Mutational analysis of a nanobody against a thioredoxin family protein

The target is a thioredoxin family protein from a Thermoplasmatota archaeon.

Target sequence: MSAEEKPQVSIDFIYSDTCPDCPPARKTVERVTEDMEDVEVNYHKPKDVPDMVTEYGITHVPTIIIDDEVSFVEQVNDKELKDRIEEKL

Starting nanobody, numbered sequentially along the chain: QVQLVESGGGLVQAGGSLRLSCAASGITSSINLNGWYRQAPGKERELVAGIYRLLDFSYYADSVKGRFTISRDNAKNTVYLQMNSLKPEDTAVYYCAAAAGYSTEMKYWGQGTQVTVSS

In silico complex, binder last:
């Protein structure tokens, strides 16, 4: 019987510089994950991750991907984000 | 509820240029992904280029990268394909296509415009 390490939750945040919904969504992600040591957040522009745009069918920003699943598009609040992350922990 | 009409096709010599236009009409505010596809006789339809309205991002098939440019004029609801350094293998019927909302599946298609590149 082997010990199981808890998996790290990975968040990919897709954004653009002209996106008006992106700054508030980013602040929500930063605020919610600030205390979560088991959560990694990566920020990407579409041009830097073309394969991700295609794989996840991304058409809108921001798009928040949690452990390979598109979880939020355009809007997110603290409670919804926290709950979804905790489902994956 | 969206109609797409291509124009700008024709006969051109190898090394030449053409600009295709795709004019959209109807309920166009929900169109967030546009594409150009082509189909040569006896071949499968293939992607040429795409452009995402909300992502500031365009993509191209390897065979046209560096020669073709997709662009968009939101005020005119028109998508363009600038085709430079044309080769005989670019000969095909060119179709514009669009996807609505959050979908990346092309739902609306034009009737096509013929591009013929002679050697």
């Amino acid at each position: 019987m082997s010990a199981e390490e808890k998996p790290q939750v990975s968040i990919d945040f897709i954004y653009s510089d002209t996106c008006p919904d992106c700054p508030p969504a980013r602040k929500t992600v930063e605020r919610v994950t600030e205390d979560m040591e088991d959560v990694e957040v990566n920020y990407h522009k579409p041009k830097d991750v073309p394969d991700m745009v295609t794989e996840y069918g991304i058409t809108h920003v921001p798009t928040i991907i949690i452990d390979d699943e598109v979880s939020f598009v355009e809007q997110v609040n603290d409670k919804e984000l926290k709950d979804r992350i905790e489902e994956k922990l | 509820q969206v109609q797409l009409v291509e124009s700008g096709g024709g006969l051109v010599q190898a090394g030449g240029s053409l600009r295709l236009s795709c004019a959209a009409s109807g309920i166009t505010s929900s169109i967030n992904l546009n594409g150009w596809y082509r189909q040569a006789p006896g071949k499968e339809r293939e992607l040429v280029a795409g452009i995402y309205r909300l992502l500031d991002f365009s993509y191209y098939a390897d065979s046209v990268k560096g020669r073709f440019t997709i662009s968009r004029d939101n005020a005119k609801n028109t998508v363009y394909l600038q085709m430079n350094s044309l080769k005989p293998e670019d000969t095909a019927v060119y179709y514009c296509a669009a996807a609505a909302g959050y979908s990346t599946e092309m739902k609306y298609w034009g009737q096509g415009t013929q591009v013929t590149v002679s050697s």

None of these binders was made or assayed; all structures and binding effects are predictions.

With the starting nanobody as the template, the Asp56 to Leu variant is predicted to form a much weaker complex. Asp56, in the binder's CDR2 loop, hydrogen bonds to target Thr18. A leucine side chain cannot make that bond, which may explain why the variant has no well-defined binding mode. Asp56 is retained.

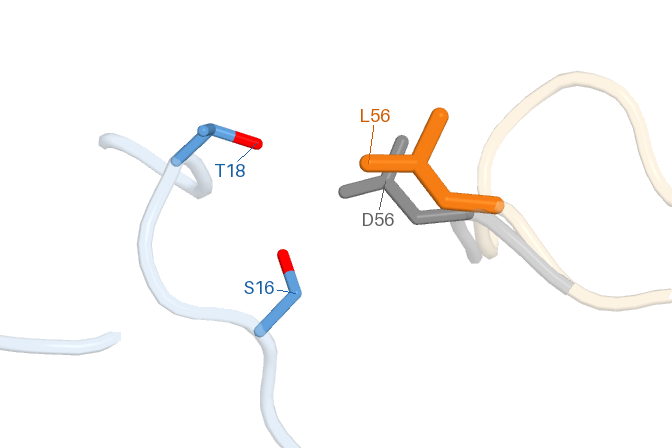
Asp56 to Leu near target Ser16 and Thr18, with the old side chain gray, the new one orange and target residues blue. Only one of the repeated predictions is pictured each time, with dashes for its possible hydrogen bonds; the text follows the consensus of the predictions, so the two can differ.

For Leu55 to Asp, the predicted binding outlook is strongly negative. Leu55 of CDR2 lies against target Pro46, Ile58, Thr59, His60 and Val61, whereas the variant cannot be placed reliably. Burying a carboxylate on this largely nonpolar patch is probably costly, and the mutation is dropped.

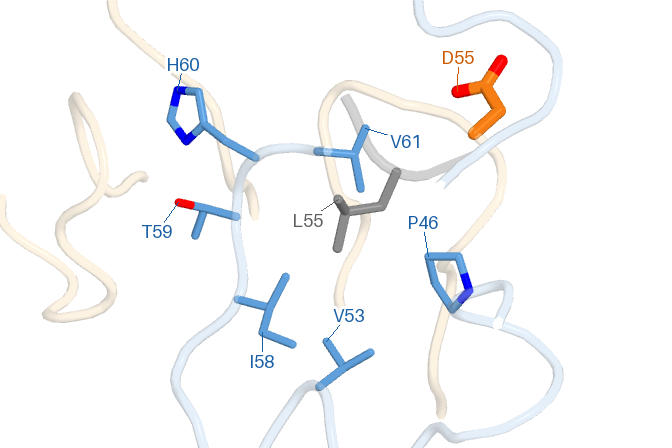
Leu55 to Asp, overlaid on the template's pose, with target Pro46, Ile58 and Val61.

If Phe57 to Glu is applied to CDR2, binding is expected to fall sharply. The phenyl ring covers Pro46, Lys47, Pro50 and Val53 on a helical part of the target, and with glutamate no dependable complex emerges. Any attraction to target Lys47 seems insufficient to replace that nonpolar contact. The template is unchanged.

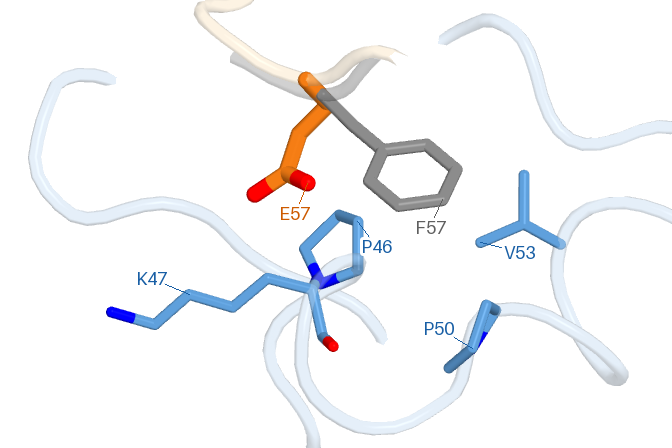
Phe57 to Glu, overlaid on the template's pose, with target Pro46, Lys47, Pro50 and Val53.

Following Leu55 to Gln, the binder is predicted to hold the target far less tightly, and its orientation becomes uncertain. Glutamine is uncharged, so polarity alone appears enough to disfavor a side chain beside target Ile58 and Val61. Leucine stays.

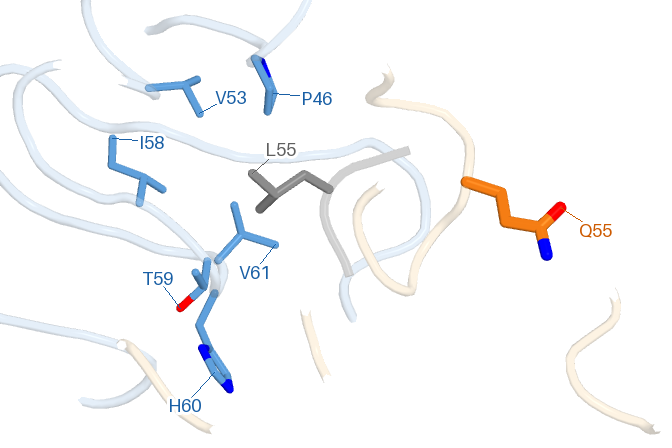
Leu55 to Gln, superposed on the template's pose, with target Ile58, Thr59 and Val61.

Modelled binding after Leu55 to Asn is greatly reduced, and no clear binding geometry remains. Asparagine is close to leucine in size and branching, which suggests that the patch around target Pro46 and Ile58 needs hydrocarbon as well as a matching shape. The mutation is discarded.

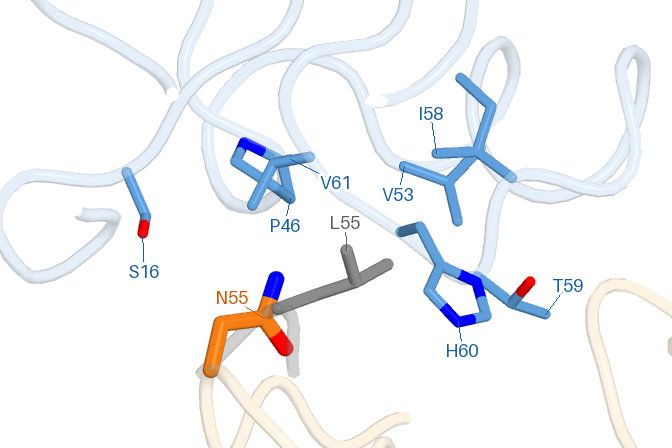
Leu55 to Asn, superposed on the template's pose, with target Pro46, Ile58 and His60.

The Tyr52 to Met variant is predicted to form a weaker complex than the template. Tyr52 of CDR2 contacts target Val53 and Thr59; methionine keeps only Val53, which binder Leu55 now also reaches. A flexible chain may fill this site less well than a flat aromatic ring. Tyrosine is kept.

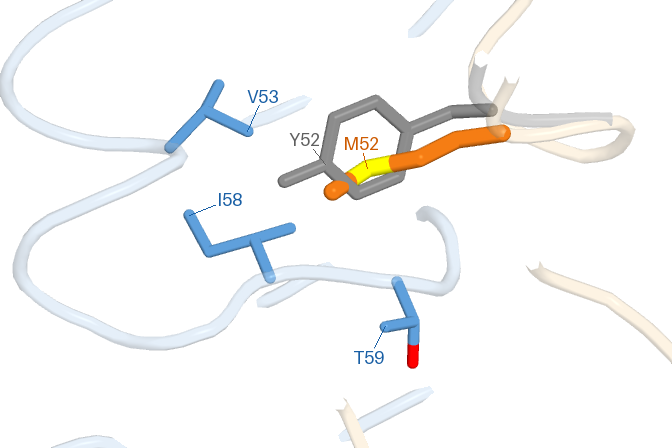
Tyr52 to Met beside target Val53, Ile58 and Thr59.

For Thr104 to Pro, in CDR3, the computed binding outlook is positive. Both residues rest on target Gly57, but the backbone of binder Tyr102 gains a hydrogen bond to target Thr59. Proline restricts backbone rotation and may hold the loop in a shape suited to the target. This variant becomes the template.

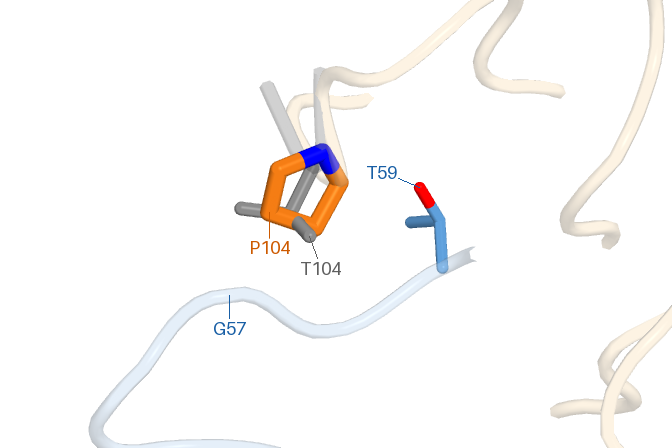
Thr104 to Pro beside target Gly57 and Thr59.

If Tyr52 to Gln is applied to this template, predicted binding drops steeply. Where tyrosine meets target Val53 and Thr59, glutamine leaves the binder without a settled position. Its amide is presumably a poor partner for the valine's methyl groups, and the mutation is not kept.

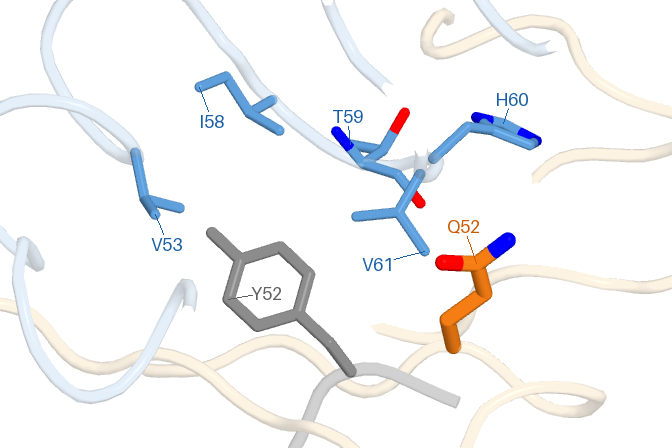
Tyr52 to Gln near target Val53, Ile58 and Thr59.

Following Leu55 to Met, the binder is expected to bind about as tightly as the template. Methionine preserves the contacts with target Pro46, Ile58, Thr59 and Val61 but loses His60, while binder Asn32 comes against target Thr59. The patch appears to accept a flexible nonpolar substitute. With no clear gain, Leu55 remains.

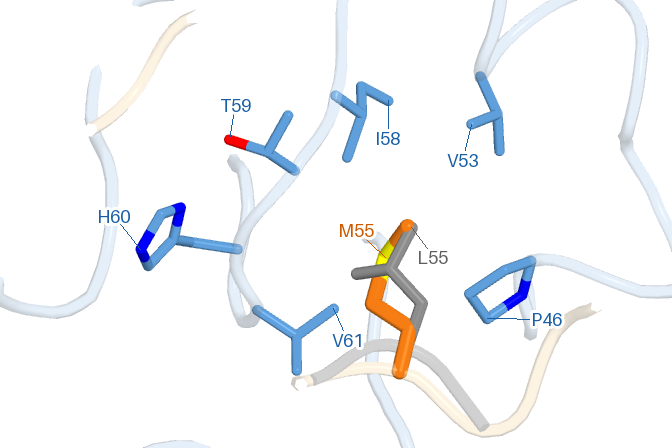
Leu55 to Met among target Pro46, Ile58, Thr59, His60 and Val61.

Predicted binding after Tyr52 to Arg is much weaker, with no trustworthy arrangement of the two chains. Replacing the ring with a long, charged side chain probably disrupts the nonpolar contact with target Val53. The template stands.

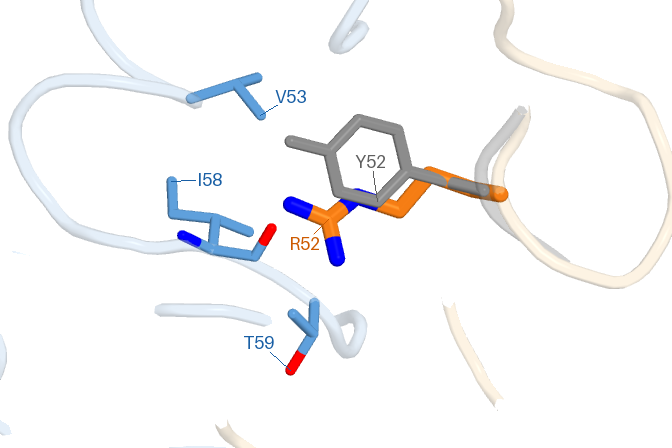
Tyr52 to Arg, overlaid on the template's pose, with target Val53, Ile58 and Thr59.

The variant combining Phe57 to Tyr, Gly101 to Tyr and Ser103 to Tyr is predicted to form a far weaker complex. In the template, Phe57 covers the target's helical patch, while in CDR3 Gly101 only grazes target Thr59 and His60, and Ser103 brushes Thr59. The variant has no reliable placement. Two added rings could crowd CDR3, or the loop could need glycine's flexibility, but the loss cannot be assigned to one mutation. None is carried forward.

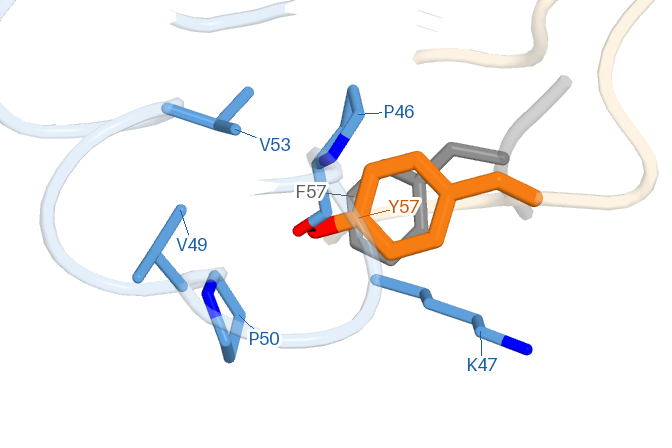
Phe57 to Tyr beside target Pro46, Lys47, Pro50 and Val53.

For Leu55 to Ile, the modelled binding outlook is strongly negative. Isoleucine still touches target Pro46, Ile58, His60 and Val61, and loses only Thr59, a small change that does not fully explain so large an effect. Since methionine is tolerated, branching next to the backbone may be the difficulty. Leucine is retained.

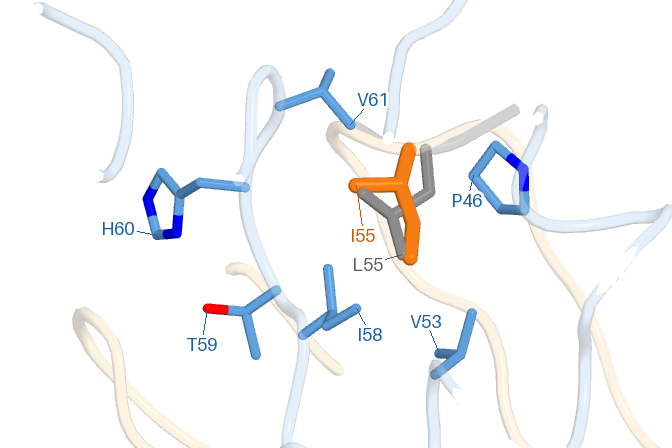
Leu55 to Ile among target Pro46, Ile58, Thr59, His60 and Val61.

If Tyr52 to Asp is introduced, binding is expected to decline severely, and the binder's position on the target becomes ill defined. Short and charged, aspartate is unlikely to reproduce the ring's contacts with target Val53 and Thr59. The mutation is rejected.

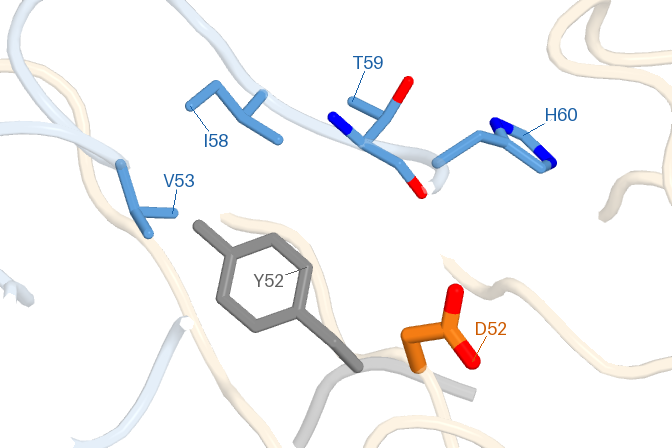
Tyr52 to Asp near target Val53, Thr59 and His60.

Following Phe57 to Leu, the binder is predicted to bind more tightly. Leucine keeps target Pro46, Lys47 and Val53 but gives up Pro50. Meanwhile, target Thr59 gains contact with binder Asn32 and loses it with binder Tyr52. The smaller side chain may let the interface settle differently, although the contacts offer no clear cause for the gain. This variant becomes the template.

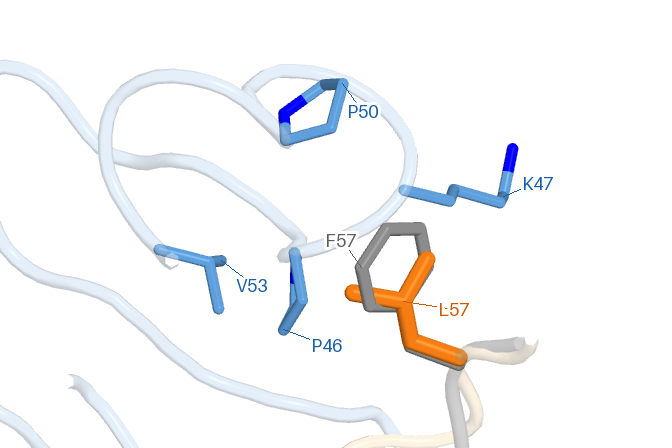
Phe57 to Leu beside target Pro46, Lys47, Pro50 and Val53.

After Leu54 to Phe, Leu57 to Tyr and Ala100 to Val together, computed binding is improved. Phe54 of CDR2 meets target His60, as leucine does, and may offer the imidazole an aromatic partner. Tyr57 keeps target Pro46 and Lys47 and exchanges Val53 for Pro50, consistent with the tendency of aromatic rings to lie against prolines. Binder residue 100, in CDR3, makes no persistent target contact in either form, and the backbone hydrogen bond from binder Tyr102 to target Thr59 is lost. No single mutation can be credited, and all three enter the template.

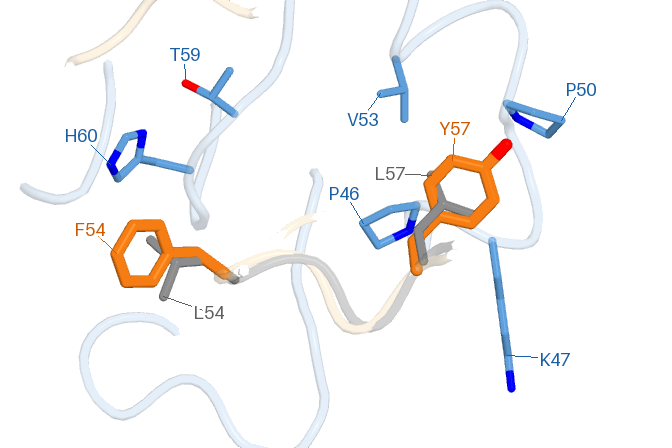
Leu57 to Tyr and Leu54 to Phe with target Pro46, Lys47, Pro50 and His60.

The Pro104 to Ile variant is predicted to bind the target less tightly than the template. Pro104 now contacts both target Gly57 and Thr59, whereas isoleucine reaches only Gly57. Proline thus fares better than both a polar and a nonpolar branched residue, suggesting that its ring and backbone constraint matter more than hydrophobicity. It is retained.

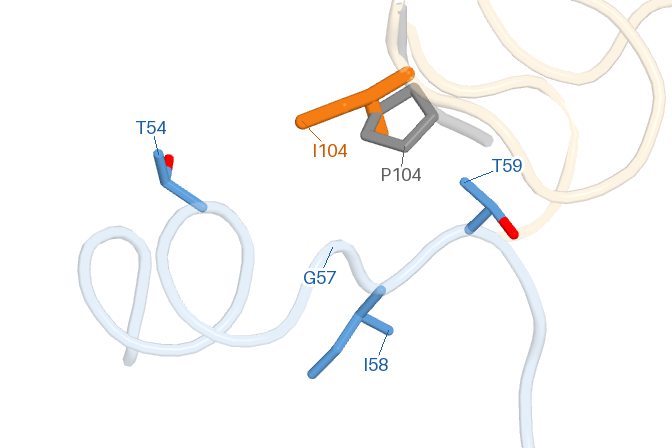
Pro104 to Ile near target Gly57, Ile58 and Thr59.

The best design carries Leu54 to Phe, Phe57 to Tyr, Ala100 to Val and Thr104 to Pro. It is predicted to bind far better than the starting nanobody, through a confidently modelled interface.

Final sequence: QVQLVESGGGLVQAGGSLRLSCAASGITSSINLNGWYRQAPGKERELVAGIYRFLDYSYYADSVKGRFTISRDNAKNTVYLQMNSLKPEDTAVYYCAAAVGYSPEMKYWGQGTQVTVSS

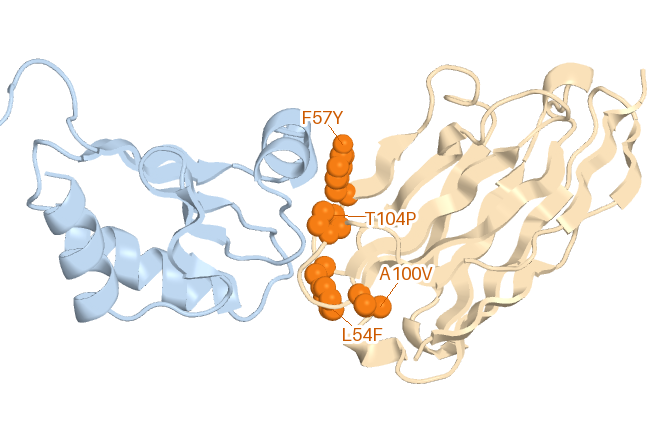
The final complex, with the target pale blue, the binder pale orange and side chains that differ from the start as orange spheres.

For this target, the predictions favor a nonpolar and aromatic CDR2 face spanning the target's helical Pro46 to Val53 region and its Gly57 to Val61 loop. Binder position 55 suits leucine or methionine, and position 52 does best with tyrosine, against target Val53. Position 57 prefers leucine to phenylalanine as a single change; the best design has tyrosine there, together with Val100 and with Phe54 against target His60. In CDR3, proline is favored at 104, and Tyr102, which is never varied, contacts target His60 and Val73 and hydrogen bonds to target Glu74. The predictions disfavor charged or amide side chains at 52 and 55, methionine at 52, glutamate at 57, and isoleucine at 55 or 104. They also disfavor leucine in place of Asp56, although that aspartate's hydrogen bond is not evident in the final interface. Paired tyrosines at 101 and 103 are suspect, but their effect is not isolated.